# Reading an antibody interface with ribonuclease H

The target, ribonuclease H from Legionella pneumophila: MKVEIYTDGACKGNPGPGGWGVLLRYNGREKTLHGGEAQTTNNRMELMAAIKGLEALKRPCEVDLYTDSQYLQQGMKEWIKTWKRNGWRNSKKELVKNAELWKSLDNLASIHNIHWHWVKGHSGHLENDLVDALANLGIEELS

The starting antibody Fv: VH: QVQLQESGPGLVKPSETLSLTCTVSGFSMSGAFWHWVRQAPGKGLEWLGVIDYGGDTDYNTPFTSRLTISVDTSKNQFSLKLSSVTAADTAVYYCARLRAFYYDHWGQGTLVTVSS VL: EIVLTQSPDFQSVTPKEKVTITCRASQSVAILLHWYQQKPDQSPKLLIKHAKTLASGIPSRFSGSGSGTDFTLTINSLEAEDAATYYCQQNDDGVTTFGQGTKLEIK

Computed backbone of the complex, before any changes:
């Protein structure tokens, strides 16, 4: 089953109130998800958006996942290989930031066939505008 | 420019099948959702159903027994068949493209009259 | 099924006045509520998408607000060309519903 997932995270202050937004598109249907956390960071919300989008899938899928998060890009492309070998620790032998979320993403990437699309220069696209608005709605609902 | 054009007979006899085709030009049908909406004279907009590029459909509940929407991707067309029509099915029929939950393109509409 | 209820059904208005049209959804649609203008013998025309975002080429006198279940379309200084019927619309899991429409006429 082929699925498109668009994600975005947002945060007012860093740390501060944050939100995440997801658009799922598959076989004649579209679905949205959104949520918020009262004390969080932008990077955590970017990870949460990807996790929530992938967790919504009820079976293994072929996934095109779109994000503008450089943090997510660097983690999935480079850092995760080393972290898996060394028990999720940085050079100071401390757990990496957001280790629990990174472990969740790694597990989801073993279940689904994920094609990551790192949106750079992708501007004014309907899907990106929508997930940005959903992330901000997630923040607004915390009040 | 994306354009949608409805075509088909403007007059249909009661109990027969209303059949319309929407031709899509200037854009591939993939990545969007293709809808039929109608409007009886002096009335509001009524959603009929949707088809995607892969042929998956959804129909408004009152029409599930009478309505068929199909797609022909080689011709860039999608079609409507409504069986067992009555005068209540007299309306302007629109085809429309939905993306990001709203309709960004509409056909010009075609009036279909159900009359003896 | 999500029911959209517009208010009012009809309004006769004077040019330059502020006009407010409401749409209430039977359950939350988040920001996924859109507004269309339809003039006689024309297809619907998108005015506002995602509750608040003005569509391309639409005059700034039109604005939208709301989220969840309660939404408002505002015309700040009515022009004669704004005489039309206005519809709200939502789509949830592929299923579209429209409000019943609000007809605006010029006094």
């Amino acid at each position: 089953m082929k699925v498109e997932i668009y994600t975005d995270g947002a945060c007012k202050g860093n740390p501060g109130p944050g939100g995440w937004g997801v658009l799922l598109r598959y076989n004649g249907r579209e679905k949205t998800l959104h949520g918020g956390e009262a004390q969080t960071t932008n990077n955590r919300m970017e990870l949460m958006a990807a996790i929530k989008g992938l967790e919504a899938l009820k079976r293994p899928c072929e996934v095109d996942l779109y994000t503008d998060s450089q943090y997510l890009q660097q983690g999935m492309k480079e850092w995760i290989k080393t972290w898996k070998r060394n028990g999720w620790r940085n050079s100071k032998k401390e757990l990496v930031k957001n280790a629990e979320l990174w472990k969740s993403l790694d597990n989801l990437a073993s279940i689904h066939n994920i094609h990551w699309h790192w949106v750079k220069g992708h501007s004014g696209h309907l899907e990106n505008d929508l997930v940005d608005a959903l992330a901000n709605l997630g923040i607004e609902e915390l009040s | 420019q994306v354009q949608l054009q409805e075509s088909g007979p403007g007059l249909v006899k009661p109990s027969e099948t209303l059949s319309l085709t929407c031709t899509v030009s200037g854009f591939s049908m993939s990545g969007a959702f293709w809808h039929w909406v109608r409007q009886a004279p002096g009335k509001g907009l009524e959603w009929l159903g949707v088809i995607d590029y892969g042929g998956d459909t959804d129909y408004n509940t009152p029409f599930t027994s009478r309505l068929t929407i199909s797609v022909d991707t080689s011709k860039n067309q999608f079609s409507l068949k409504l069986s067992s029509v009555t005068a209540a099915d007299t309306a302007v029929y629109y085809c429309a493209r939905l993306r990001a939950f709203y309709y960004d393109h509409w056909g010009q509409g075609t009036l279909v009259t159900v009359s003896s | 099924e999500i029911v959209l209820t517009q208010s009012p059904d009809f309004q006769s208005v004077t040019p330059k006045e502020k006009v407010t049209i409401t749409c209430r959804a039977s359950q939350s649609v988040a920001i996924l509520l859109h507004w269309y203008q339809q003039k006689p013998d024309q297809s619907p025309k998108l005015l506002i998408k995602h509750a608040k975002t003005l569509a391309s080429g639409i005059p700034s006198r039109f604005s939208g607000s709301g989220s969840g279940t309660d939404f408002t379309l505002t015309i700040n200084s009515l022009e004669a060309e704004d005489a039309a019927t206005y519809y709200c619309q939502q789509n949830d899991d592929g299923v579209t519903t429209f409000g019943q429409g609000t007809k605006l006429e010029i006094k």

The site combines a strand-and-turn segment, around target R25 to T32, with a helical face that carries target L126, L130 and L137. Antibody residues are always marked heavy or light, and all others belong to the target. Numbering runs sequentially along each chain and follows no antibody scheme.

All structures and binding effects here come from a prediction model, not from laboratory measurement. Each mutant is compared with the parent sequence, meaning the best design so far.

## Light L32Q and light D93Y

Q: Evaluate light L32Q with light D93Y: is the predicted binder better, worse or equivalent?

A: Worse, so the parent sequence stays. Light D93 forms a salt bridge and a backbone hydrogen bond with target R29, while light L32 grazes T32 and L130. The mutant cannot be placed reliably on the target. Losing the charge pair may matter, but the two swaps cannot be separated.

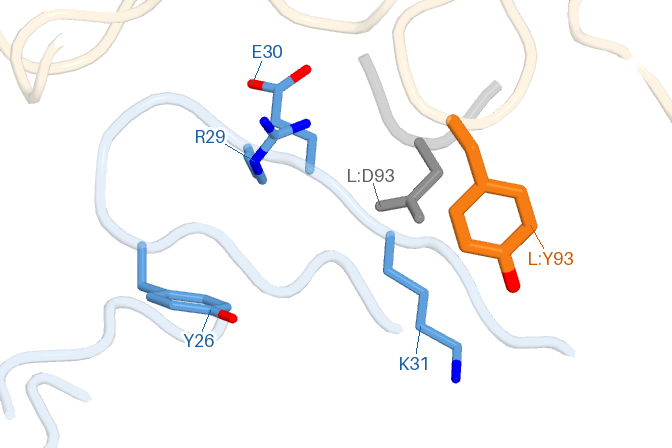
Light D93Y near target R29 and E30, with the old side chain gray, the new one orange and target residues blue. Each close-up shows one of several predicted models, with close polar atoms joined by dashes; the text goes by what most predictions agree on, which may be fewer bonds.

## Heavy F33N

Q: In predicted binding, is heavy F33N an improvement or a regression?

A: A large improvement, and it is carried forward. The phenylalanine lies against target G28, R29 and E30. Asparagine stays against G28 and hydrogen-bonds to its backbone. Nearby, heavy D52 gains a salt bridge with R29, and heavy Y53 a backbone hydrogen bond with N27. Glycine leaves its backbone accessible, so a small polar partner plausibly suits this turn better than a ring.

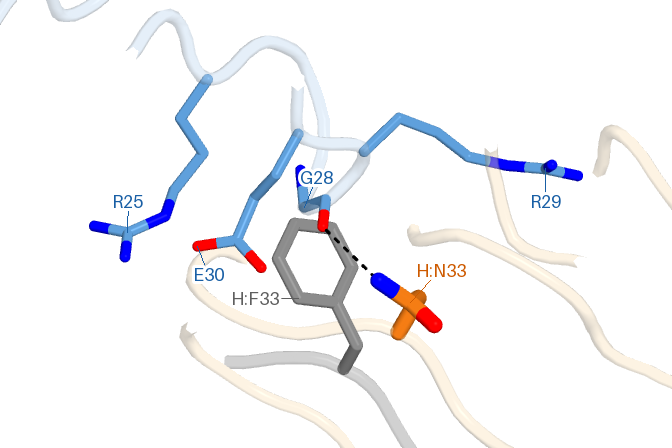
Heavy F33N beside target R25, G28, R29 and E30.

## Heavy F101M and light G94D

Q: Is the mutant with heavy F101M and light G94D predicted to bind less well than the parent sequence?

A: No, it is predicted to bind better, and both swaps carry forward. Methionine keeps the backbone hydrogen bond to target E30 and the packing along E30 to T32, but gives up the ring's contacts with L23 and L130. Light D94 forms a salt bridge with R29, which glycine only brushes. Farther off, light K49 pairs with D129 and light K52 with E140. This mutant alone cannot say which swap helps.

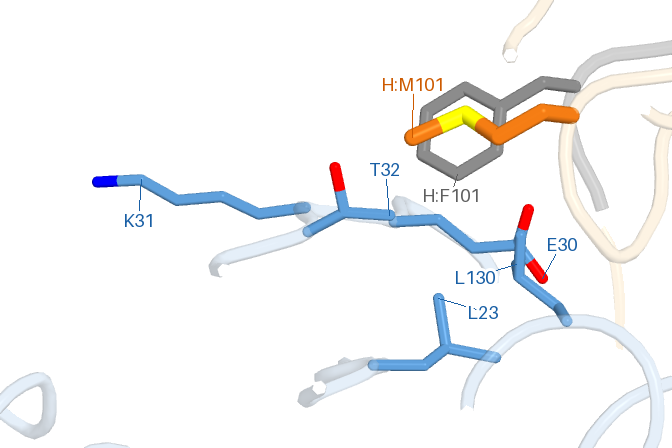
Heavy F101M among target L23, E30, K31, T32 and L130.

## Light I31R

Q: Does light I31R make a weaker or stronger partner for the target?

A: Much weaker, the model predicts, so it is dropped. Isoleucine rests on target A133, L134 and L137. Arginine still reaches A133 and L137 but loses L134. This helical patch is nonpolar, and it probably accommodates a branched hydrocarbon more readily than a charge that needs water around it.

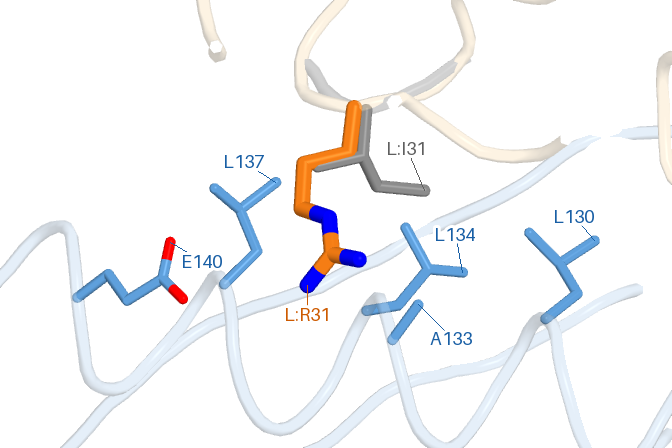
Light I31R facing target A133, L134 and L137.

## Heavy N33L

Q: In short, what is the expected effect of heavy N33L on binding?

A: It is expected to diminish binding, so asparagine stays. Leucine touches target R25, G28, R29 and E30, a wider spread, but its side chain cannot hydrogen-bond to the G28 backbone. Since the two residues are similar in size, polarity seems to matter more here than added packing.

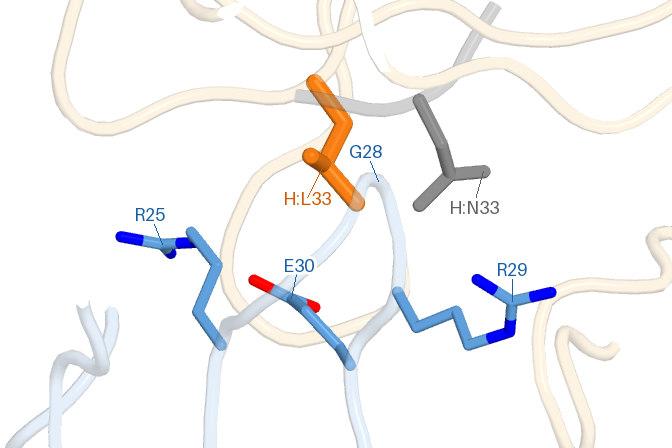
Heavy N33L beside target R25, G28, R29 and E30.

## Heavy V50A and heavy R99S

Q: Evaluate heavy V50A with heavy R99S: a better, worse or equivalent binder in the model?

A: Far worse, and neither is kept. Serine hydrogen-bonds to target R25 and removes a positive charge from its vicinity, but forfeits arginine's salt bridge with E127. Alanine loses valine's faint contact with R29, and heavy N33 loses its bond to G28. The missing salt bridge is a plausible cause, though either swap could contribute.

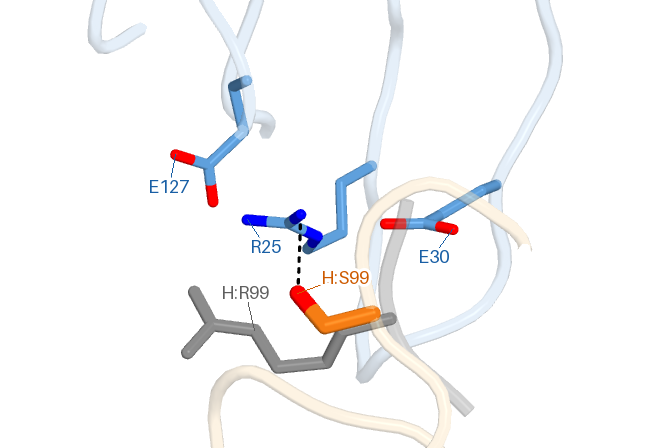
Heavy R99S with target R25, E30 and E127.

## Light D94G

Q: For computed binding, is light D94G an improvement or a regression?

A: An improvement, so glycine returns to the parent sequence. The aspartate's salt bridge with target R29 gives way to glancing contact with G28 to E30. Heavy D52 moves from R29 to the G28 backbone, and heavy G31 gains a backbone hydrogen bond to R25. These bonds may be worth more than the lost charge pairs. The reversal also isolates heavy F101M as the helpful member of the earlier pair.

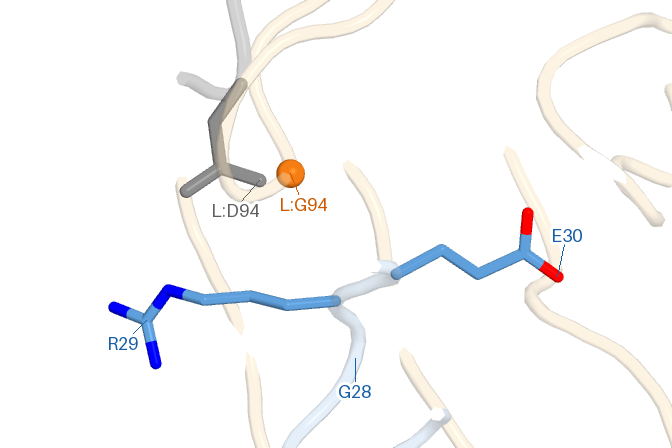
Light D94G near target G28, R29 and E30.

## Heavy N33D and heavy Y53S

Q: Do heavy N33D and heavy Y53S together lower predicted binding?

A: Yes, by a wide margin, and both are discarded. Aspartate trades asparagine's bond to target G28 for a salt bridge and a hydrogen bond with R29. Heavy S53 bonds backbone to backbone with N27, whereas the tyrosine has no stable contact in this parent sequence. Meanwhile, heavy G31 lets go of R25 and heavy D52 of G28. The new bonds apparently do not make up for the old arrangement.

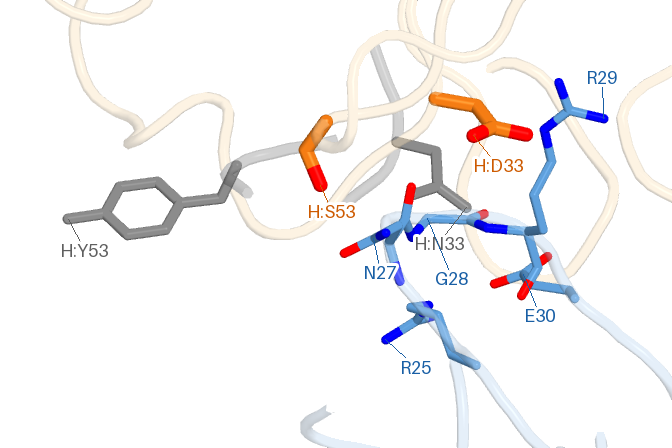
Heavy N33D and heavy Y53S around target N27, G28 and R29.

## Heavy A32E and light H50L

Q: Is the mutant with heavy A32E and light H50L a weaker or stronger partner?

A: Much weaker in the prediction, so the parent sequence stands. Heavy A32 skims target R25, and glutamate skims N27 and G28 instead. At light position 50, histidine and leucine both lean on L130. These direct contacts explain little, although the bonds from heavy G31 to R25 and heavy D52 to G28 disappear again.

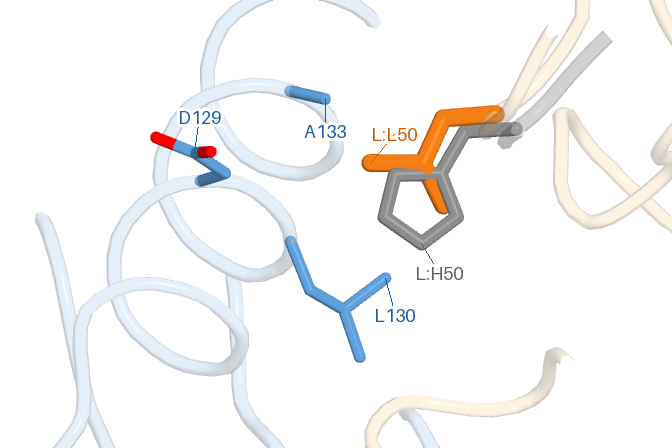
Light H50L beside target D129, L130 and A133.

## Heavy A100Y

Q: Briefly, what should heavy A100Y do to binding?

A: It is expected to reduce binding and is not kept. Alanine sits against target L126 and L130. Tyrosine preserves the backbone hydrogen bond to E30 and the L126 contact, but exchanges L130 for E127, and the antibody shifts on the target. The ring may be too bulky to settle against L130.

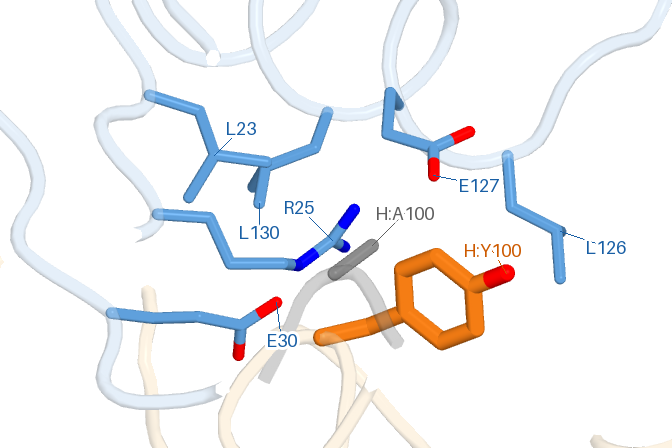
Heavy A100Y among target E30, L126, E127 and L130.

## Heavy L98R

Q: Evaluate heavy L98R: is the modelled binder better, worse or equivalent?

A: Far worse, so leucine stays. It rests against target E30, and one might expect arginine to form a salt bridge there. Instead, arginine makes no lasting target contact, and heavy D52 loses its hold on G28. An opposite charge presumably helps only if the geometry lets it pair.

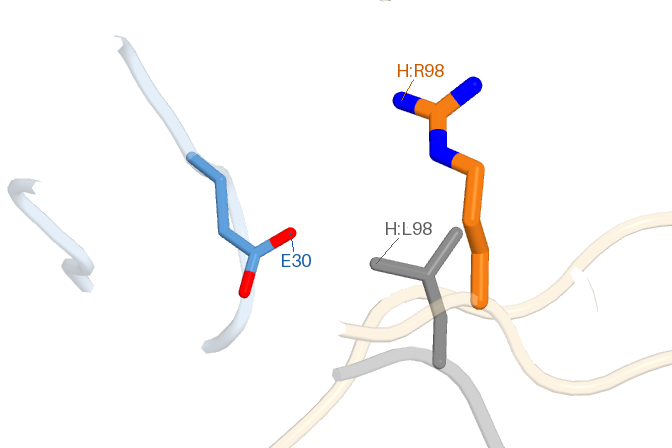
Heavy L98R with target E30.

## Heavy A100I

Q: In predicted binding, is heavy A100I an improvement or a regression?

A: Neither; it performs about on par, and alanine is retained. Isoleucine keeps the backbone bond to target E30 and the contacts with L126 and L130, and adds E127. The antibody shifts here too, and the bonds from heavy G31 to R25 and heavy D52 to G28 vanish as others form. Losing those bonds therefore cannot by itself explain the earlier setbacks.

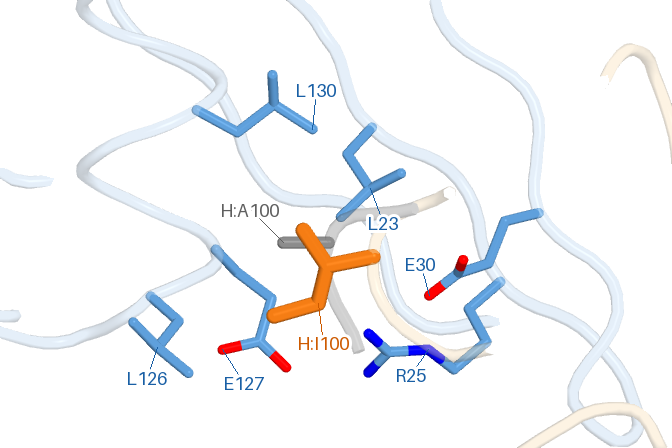
Heavy A100I among target E30, L126, E127 and L130.

## Heavy G31P and light L32M

Q: Is the mutant with heavy G31P and light L32M expected to bind less well?

A: Yes, far less well, and neither swap survives. Proline touches target E4 but loses glycine's backbone bond to R25. Methionine extends leucine's T32 contact to L130 and L134, while heavy R99 loses a bond to the S123 backbone. Proline may constrain the loop, or methionine may crowd the interface; this pairing cannot tell us which.

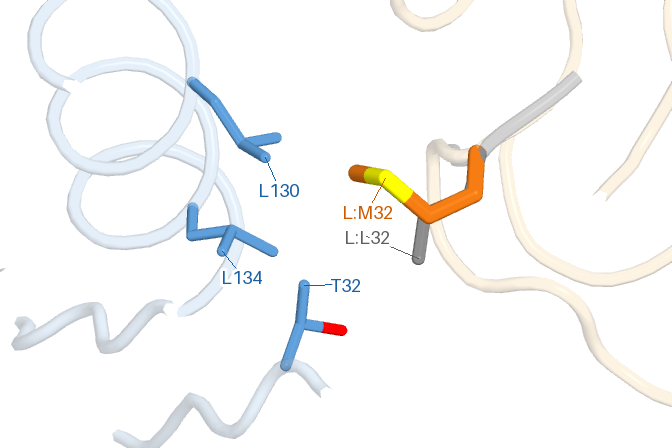
Light L32M near target T32, L130 and L134.

## Heavy R99K and heavy A100V

Q: Do heavy R99K and heavy A100V make a weaker or stronger partner?

A: Weaker, by prediction, so the parent sequence is unchanged. Arginine pairs with target E127, bonds to the S123 backbone and lies against L126. Lysine loses all of this and sits against the similarly charged R25. Valine makes the same contacts as the tolerated isoleucine, so suspicion falls on lysine, though it is not tested alone.

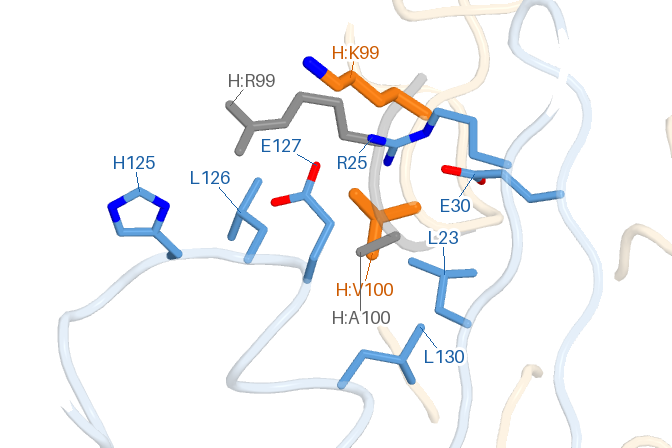
Heavy R99K and heavy A100V with target R25, E30, L126, E127 and L130.

## What the target wants

The best design of the series carries heavy F33N and heavy F101M, and is predicted to bind far better than the start.

Its sequence: VH: QVQLQESGPGLVKPSETLSLTCTVSGFSMSGANWHWVRQAPGKGLEWLGVIDYGGDTDYNTPFTSRLTISVDTSKNQFSLKLSSVTAADTAVYYCARLRAMYYDHWGQGTLVTVSS VL: EIVLTQSPDFQSVTPKEKVTITCRASQSVAILLHWYQQKPDQSPKLLIKHAKTLASGIPSRFSGSGSGTDFTLTINSLEAEDAATYYCQQNDDGVTTFGQGTKLEIK

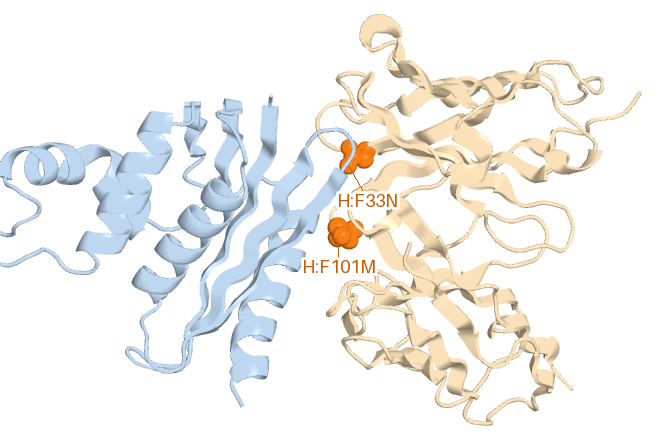
The whole final complex, with the target pale blue, the binder pale orange and the side chains that differ from the start as orange spheres.

At the target's turn, the predictions favor a small, neutral hydrogen-bonding residue: heavy N33 engages the G28 backbone alongside heavy D52, and outranks phenylalanine and leucine. Along target E30 to T32, they favor flexible, nonpolar heavy M101 over an aromatic ring, and heavy L98 over arginine.

On the helical face, they favor hydrophobic light I31 against A133, L134 and L137, and alanine or isoleucine at heavy position 100 against L126 and L130. Salt bridges surround this packing: heavy R99 with E127, light K49 with D129, light K52 with E140 and, back at the turn, light D93 with R29. Heavy R99, heavy G31 and light D93 look worth preserving, although each is replaced only in a double mutant.

The predictions argue against arginine at light 31 or heavy 98, tyrosine at heavy 100 and aspartate at light 94. An added contact, even a salt bridge with target R29, is no guarantee of better predicted binding.